The target is a PPOX class F420-dependent oxidoreductase from Acrocarpospora: MSGSQLGGEGGYVGAMEQREARERFLRARAGVLGTGGSDDGPHLVPIVFVVEGDVIAFAVDHKPKRTKDLRRLRNIARDDRVCVLVDHYEEDWTRLWWVRADGRAGVVEDAGVQEEWIGRLVERYEQYREQRPEGPVVAISVERWRGWSYQALDE

The starting design is a helical minibinder of 91 residues: MTKEEYKELLRDLTPALLVLSARKPGGKKNLSDEEIRKVLRKILKRQYGGKDIEKQVDKTIKKRNEFIKEEGLNPADESELFKKVREKVKQ

This is the structural model for those sequences.
């Protein structure tokens, strides 16, 4: 059930300000990346990420062990428009929310920029400290932060 | 510049460079002063707040340009800039 269908009256807000949506996104530990650019339609895959400014970055291990990792890169090359969704579900539906970043993705080509992003990922995620990602890194320049919450000001 | 000034430059400039590289992944190397200022203003306002953002932006850009000249760096080579500032912080 989308958050917009649960909007109402009495002191709660449906649409979320971009600043608040970004703040909730930043606190999330994982999200779902949506890509187009495939004849089979849209594709969704979980990612972990870091954010700087209005840029989301995540690592892709391009060593060919899984087909969907290669598909993400191919889809972005064909159509760079992407989104990343983070949501919160619990049984108390007054506490539901979701946020979505919409933007354009590209593979980071500068080695120093890639290493800086990887360093931030390693700092944030214990698994990456144990197995440092080799890249490539995908950076998403966010054009819009959108969101919805059943009750506003849940921070 | 002092070691603390290099740390300050690295802290303030790195986020802007990450954002700018993401917007132009094909490697536009002659970024205008206005483009850099726009991104830096947004980042510094989010990170520090405050009413003197334009003064902080001016300070950061001046120090970046002075560093580039002192070290003989190519302003279009973001990797080299990152590397050199980090080296100064470690010294």
């Amino acid at each position: 059930m989308s958050g917009s269908q649960l909007g109402g009256e009495g002191g709660y807000v449906g649409a979320m300000e971009q600043r608040e949506a970004r703040e909730r996104f930043l606190r999330a530990r994982a999200g779902v990346l949506g890509t187009g650019g495939s004849d089979d339609g849209p594709h969704l895959v979980p990612i972990v990420f870091v954010v700087e400014g209005d840029v989301i970055a995540f690592a892709v291990d391009h060593k060919p062990k899984r087909t969907k990792d290669l598909r993400r890169l191919r889809n972005i090359a064909r159509d760079d428009r992407v989104c990343v969704l983070v949501d919160h579900y619990e049984e108390d539906w007054t506490r539901l929310w979701w946020v979505r970043a919409d933007g354009r993705a590209g593979v980071v080509e500068d080695a120093g920029v890639q290493e800086e992003w990887i360093g931030r990922l390693v700092e944030r995620y214990e698994q990456y400290r144990e197995q440092r990602p080799e890249g490539p890194v995908v950076a998403i320049s966010v054009e819009r932060w959108r969101g919805w919450s059943y009750q506003a000001l849940d921070e | 510049m002092t070691k603390e000034e290099y740390k300050e430059l690295l802290r303030d400039l790195t986020p802007a460079l990450l954002v700018l590289s993401a917007r132009k992944p094909g490697g536009k190397k002659n970024l205008s002063d206005e483009e850099i200022r726009k991104v830096l203003r947004k980042i510094l306002k989010r990170q520090y707040g405050g009413k003197d953002i334009e003064k902080q932006v001016d300070k950061t850009i001046k120090k970046r340009n002075e560093f580039i000249k002192e070290e003989g760096l190519n302003p279009a080579d973001e990797s080299e800039l990152f590397k050199k500032v980090r080296e100064k912080v470690k010294q």

The site on the target combines acidic side chains (Glu52, Asp54, Asp110, Glu116) with hydrophobic ones (Val55, Val113, Trp117) and the basic Arg22 and Arg120. Every structure and every change in binding here is computed, with nothing measured at the bench.

At the start, binder helix 1 lies across the site, with its Leu18 against target Glu52, Glu116, Trp117 and Arg120. From binder helix 2, Lys42 and Arg46 form salt bridges with target Asp54. From binder helix 4, Ser79 hydrogen-bonds to target Asp110, and Arg86 pairs with target Glu116. Each step makes substitutions in the best design so far, the parent, and is compared with it.

Q: What happens when E78F replaces a glutamate in binder helix 4 with phenylalanine?

A: Predicted affinity increases. Glu78 has no lasting contact with the target, while Phe78 just grazes target Asp110 and Val113. With so light a touch, the gain may owe as much to removing a negative charge near Asp110 as to adding the ring. E78F is carried forward.

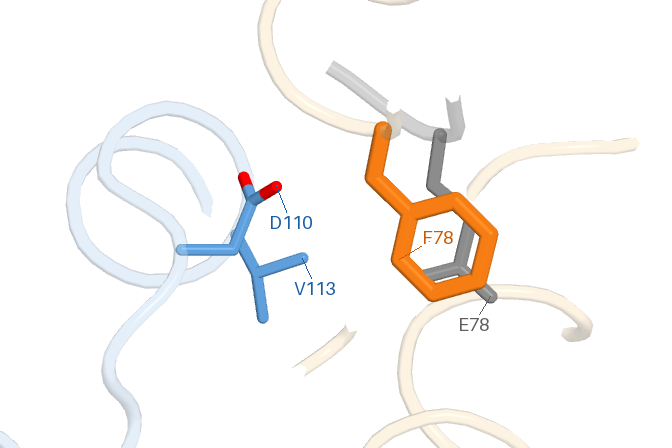
E78F beside target Asp110 and Val113, with the old side chain in gray, the new one in orange and target residues in blue. These views use one predicted model apiece and draw its polar contacts as dashes; a bond that most other predictions lack is treated as absent in the text.

Q: How does the design respond to K42E, a charge reversal in helix 2?

A: Computed binding stays about the same. Binder Lys42 forms a salt bridge with target Asp54, and Glu42 finds no steady partner. That bridge seems dispensable by itself, perhaps because binder Arg46 also pairs with Asp54. The parent keeps Lys42.

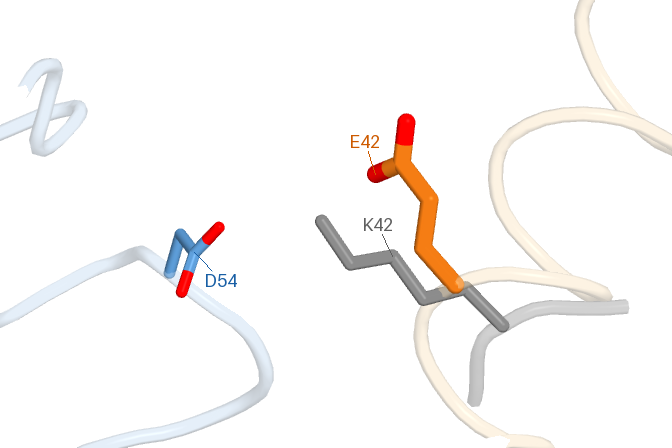
K42E, shown with target Asp54.

Q: And a charge reversal in helix 4, R86D?

A: This variant is far less likely to bind, by the model. Binder Arg86 pairs with target Glu116 in the parent, but with Asp86 the binder cannot be placed reliably. A short acidic side chain would give up that salt bridge and bring negative charge toward an acidic surface, which probably explains the loss. Arg86 stays.

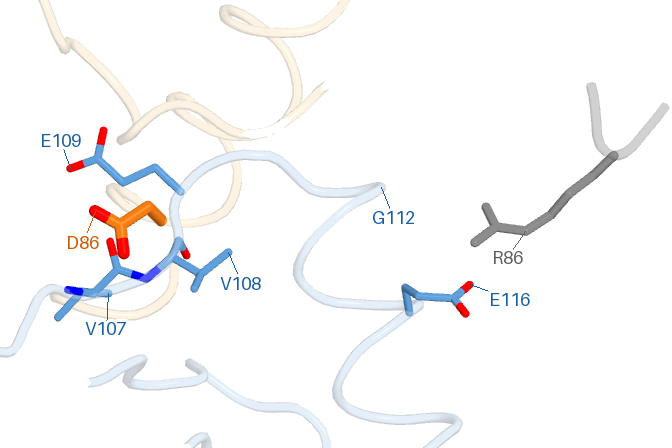
R86D laid onto the parent's pose, near target Glu109, Gly112 and Glu116.

Q: What comes of combining T14F in helix 1 with K63A in helix 3?

A: Computed binding goes down sharply. In the parent, binder Thr14 rests against target Glu116, and Lys63 makes no steady contact. The variant has no dependable bound arrangement, so there are no new contacts to explain the result, and neither substitution can be blamed alone. The pair is dropped.

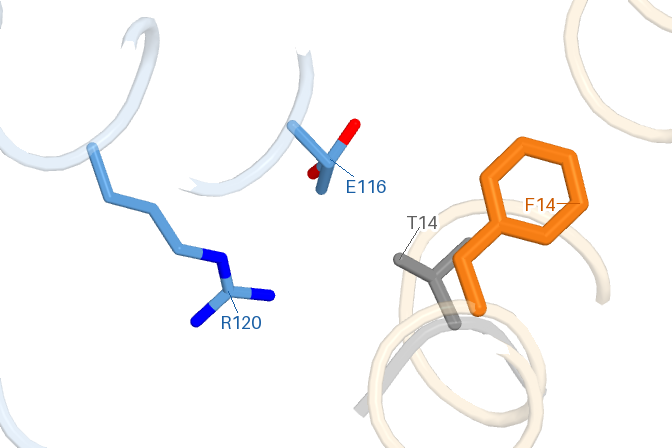
T14F laid onto the parent's pose, with target Glu116 and Arg120.

Q: Suppose K42N and R46N put neutral asparagines into helix 2. What follows?

A: Predicted affinity decreases greatly. In the parent, both binder residues form salt bridges with target Asp54. Arg46 also hydrogen-bonds to the backbone of target Gly53 and lies against target Arg22, despite their like charges. With the asparagines, the binder's position becomes uncertain. Since K42E is tolerated, the likely cause is the loss of Arg46, or of both positive charges at once. The parent stands.

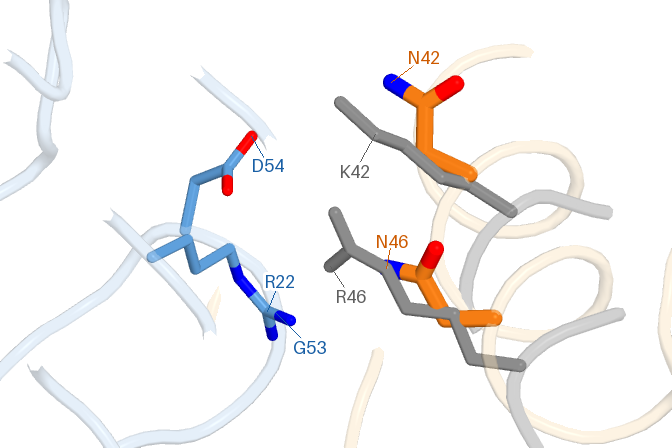
R46N and K42N, with target Arg22, Gly53 and Asp54.

Q: What does T14F do when paired with Q47R in helix 2?

A: The pair outperforms the parent in silico by a wide margin. Binder Phe14 lies against target Glu116, as threonine does, but offers a broader surface. Binder Arg47 lightly brushes target Glu52, where Gln47 has no steady contact, and may add some electrostatic attraction. Elsewhere, binder Phe82 comes to rest on target Glu116, and binder Arg86 moves near the like-charged target Arg120.

T14F has now appeared in both a large loss and a large gain, so its companion evidently matters, and the credit belongs to the pair. Both substitutions enter the parent.

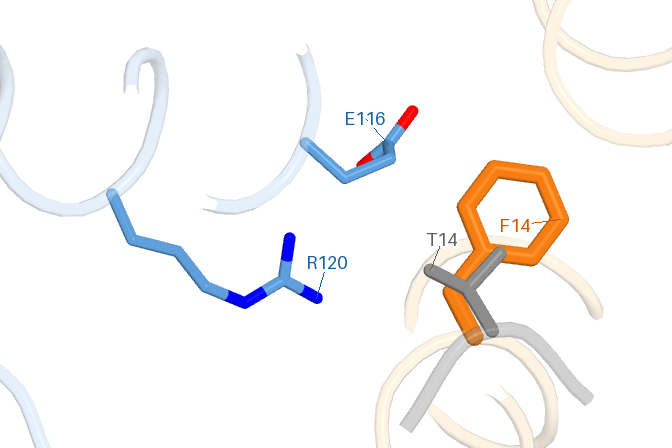
T14F, shown with target Glu116 and Arg120.

Q: How do L10I and F14L, both hydrophobic exchanges in helix 1, affect the design?

A: Computed binding falls steeply. Neither leucine nor isoleucine at binder position 10 holds a contact with the target. At position 14, phenylalanine sits against target Glu116, whereas leucine only skims Glu116 and Arg120. Losing the broad ring is a plausible cause, although the beta-branched Ile10 could also disturb the helix. Neither is kept.

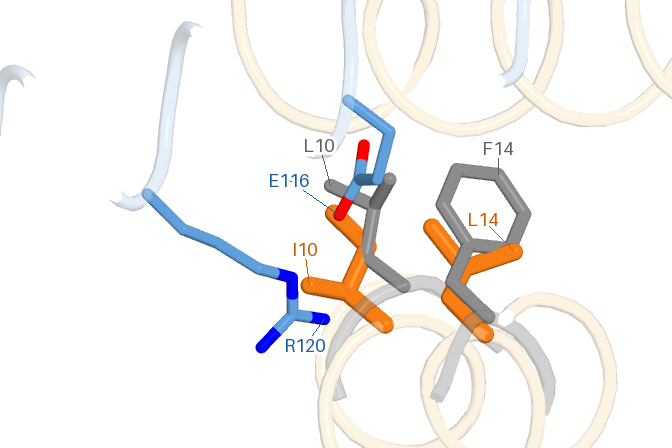
F14L and L10I, with target Glu116 and Arg120.

Q: What is the effect of L10A in helix 1 together with F82S in helix 4?

A: The variant underperforms in silico. Binder Phe82 covers target Gly112, Val113 and Glu116, and Ser82 trades that packing for a hydrogen bond to Glu116. A small polar group probably cannot repay the lost surface, as water competes for such bonds. Position 10 remains out of contact, though alanine there might affect the binder's own fold. The parent is unchanged.

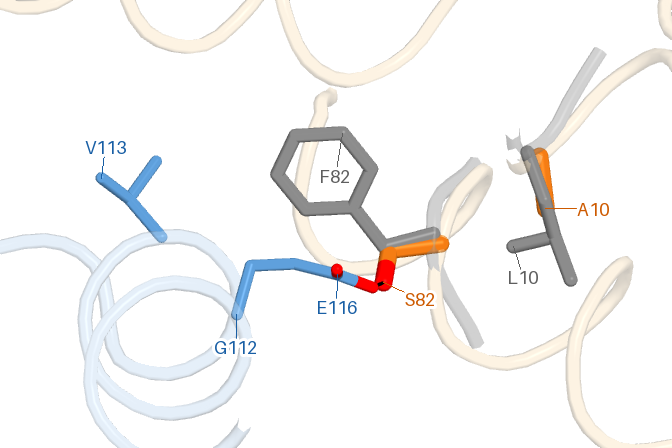
F82S and L10A, with target Gly112, Val113 and Glu116.

Q: What if L9A in helix 1 and K63A in helix 3 trim both side chains to alanine?

A: The design becomes more likely to bind, by the model. Neither position has a steady target contact before or after, yet the interface shifts. Binder Leu18 and Val19 gain contact with target Glu52, and binder Arg86 settles against target Glu116 and away from Arg120. Meanwhile, Leu18 leaves target Val113, and binder Ser79 loses a hydrogen bond to the backbone of target Gly112.

The effect looks indirect, perhaps an adjustment in how the helices sit. K63A was also part of a losing pair, so it cannot be called helpful by itself. Both substitutions are carried forward.

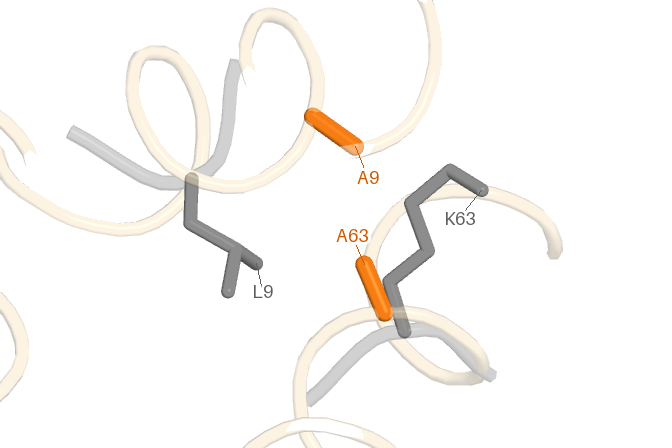
L9A and K63A, with the old binder laid onto the new pose and no target residue near enough to draw.

Q: Where do L18M and S21I, both in helix 1, take the design?

A: Predicted affinity drops a long way. In the parent, binder Leu18 nestles among target Glu52, Glu116, Trp117 and Arg120, and binder Ser21 meets target Val113. No trustworthy complex emerges for the variant. Flexible methionine may fit less well than leucine, or isoleucine may crowd Val113, and this step cannot separate the two. Both are discarded.

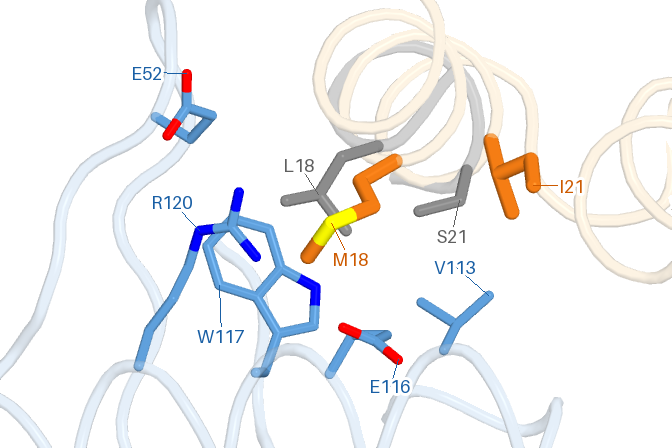
L18M and S21I, with target Glu52, Val113, Glu116, Trp117 and Arg120.

Q: How about K42F in helix 2 with F82L in helix 4?

A: By the model, binding is much less likely. The substitutions remove binder Lys42's salt bridge to target Asp54 and the ring that lies over target Gly112, Val113 and Glu116, and the variant's placement is unresolved. The tolerance of K42E and the decline with L10A and F82S cast suspicion on position 82, but a bulky ring at 42 could do its own harm. The parent is retained.

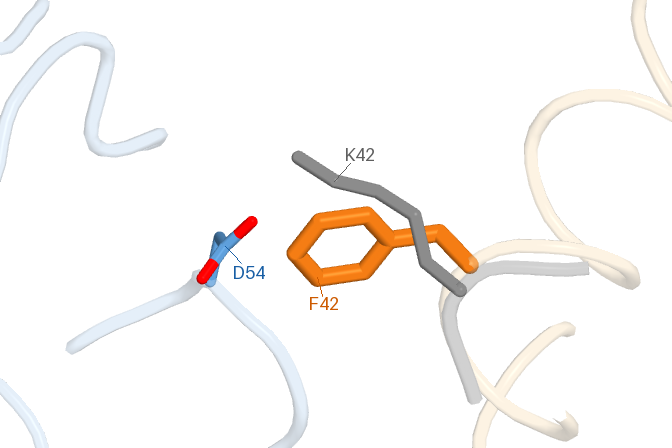
K42F laid onto the parent's pose, with target Asp54.

Q: What happens with lysines in helices 1 and 2, through L18K and R46K?

A: The variant falls far short of the parent in silico, and no reliable binding position is found. Lys18 would put a charge where binder Leu18 meets target Trp117 and Arg120, a cost that the nearby glutamates may not offset. Lys46 keeps its charge but lacks arginine's flat guanidinium group, which may suit pairing with target Asp54 while lying against Arg22. Either substitution could be responsible, and neither is adopted.

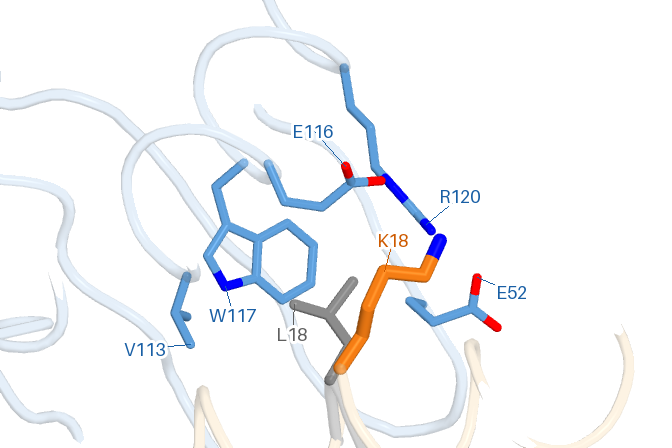
L18K laid onto the parent's pose, among target Glu52, Val113, Glu116, Trp117 and Arg120.

Q: What does Q56E, an amide exchanged for an acid in helix 3, do?

A: Computed binding goes down heavily. Neither Gln56 nor Glu56 of the binder has a steady target contact, so the contacts do not explain this. Added negative charge might be unfavorable near an acidic site or within the binder, but that is conjecture. Gln56 stays.

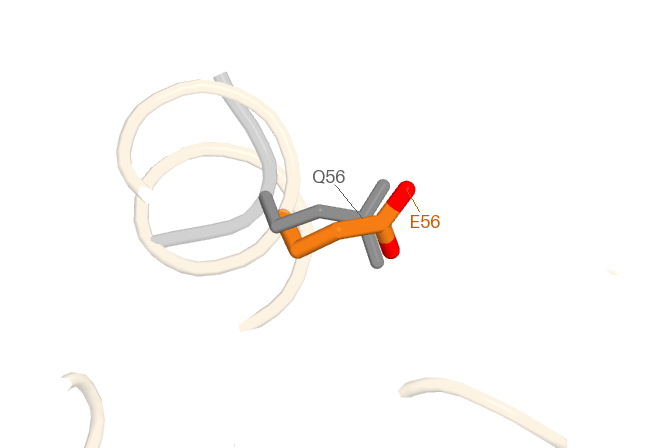
Q56E, with no target residue within drawing range.

Q: How do the neighboring substitutions S21A and A22F in helix 1 fare?

A: Predicted affinity decreases by a large amount. Binder Ala21 still touches target Val113, as serine does. Binder Ala22 sits against target Val55, but Phe22 lies instead on target Ala105, Gly106, Ala139 and Ser141. The ring may be too large for alanine's place and so shift the helix, although S21A is not ruled out. Reaching more of the target need not improve the fit, and the parent remains.

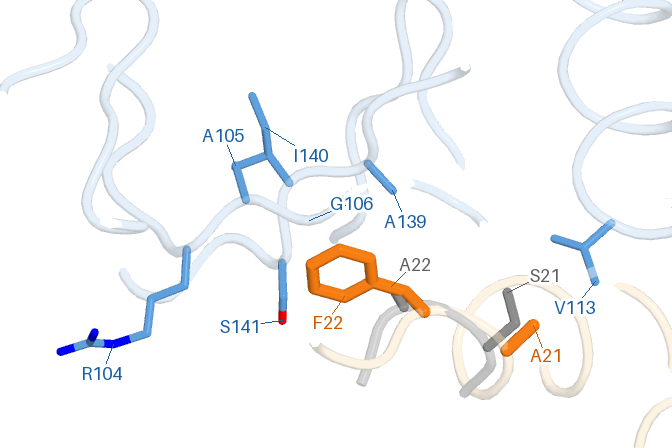
A22F and S21A, with target residues including Ala105, Gly106, Val113, Ala139 and Ser141.

Q: What follows when F14R in helix 1 and S79R in helix 4 add arginines?

A: The variant strongly underperforms in silico. In the parent, binder Phe14 rests on target Glu116, and binder Ser79 hydrogen-bonds to target Asp110. Arginines could in principle pair with those acids, yet the prediction settles on no convincing complex. Shape may matter more than opposite charge at one or both positions, and Arg14 might also be repelled by target Arg120. Neither is carried forward.

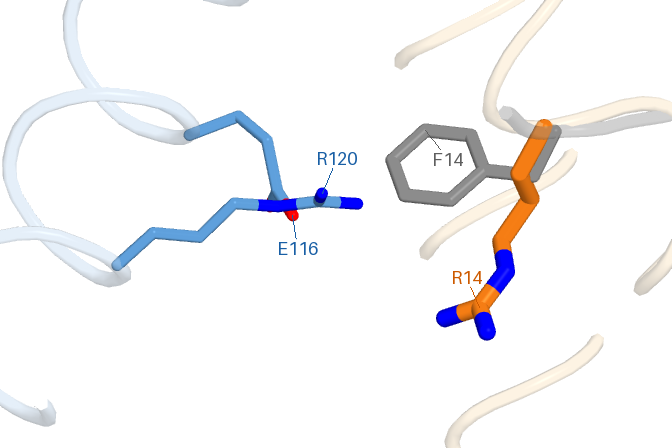
F14R laid onto the parent's pose, with target Glu116 and Arg120.

The best design overall comes from the ninth step and carries L9A, T14F, Q47R, K63A and E78F. Its interface is predicted with confidence, and it is far more likely to bind than the starting design, by the model.

Its sequence is: MTKEEYKEALRDLFPALLVLSARKPGGKKNLSDEEIRKVLRKILKRRYGGKDIEKQVDKTIKARNEFIKEEGLNPADFSELFKKVREKVKQ

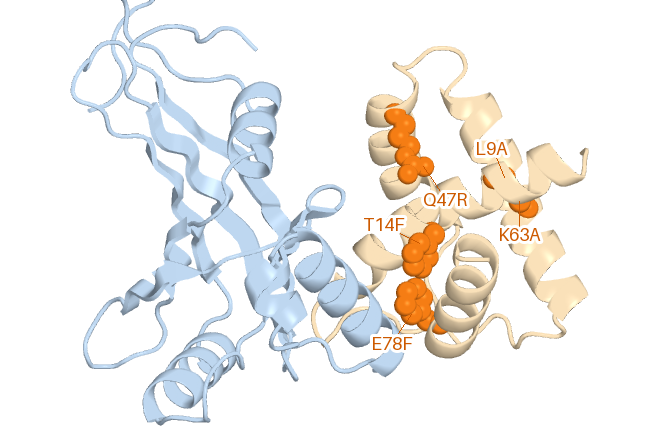
The whole final complex, with the target in pale blue, the binder in pale orange and the side chains that differ from the start as orange spheres.

For this target, the predictions favor close hydrophobic packing flanked by well-placed positive charges. On binder helix 1, that means Phe14 against target Glu116 (introduced together with Arg47 near target Glu52) and Leu18 beside target Trp117. Small residues at binder positions 21 and 22 face target Val113 and Val55. Binder Pro15 and Val19 also meet target Glu52, though neither is varied.

On binder helix 4, the predictions favor an aromatic Phe82 over target Gly112, Val113 and Glu116, and phenylalanine over glutamate at 78. Binder Ser79 hydrogen-bonds to target Asp110, while Arg86, joined by the untested Lys90, pairs with target Glu116. On binder helix 2, Arg46 appears to be the more important partner for target Asp54, since Lys42 can give up its bridge.

The clearest things to avoid, each seen in a single substitution, are aspartate at binder position 86 and glutamate at 56. With less certainty, the paired substitutions argue against removing the rings at 14 and 82, replacing Leu18 or Arg46, and adding bulk at 21, 22 or 79. Positions outside the interface also move computed binding in both directions, so they should not be assumed free to change.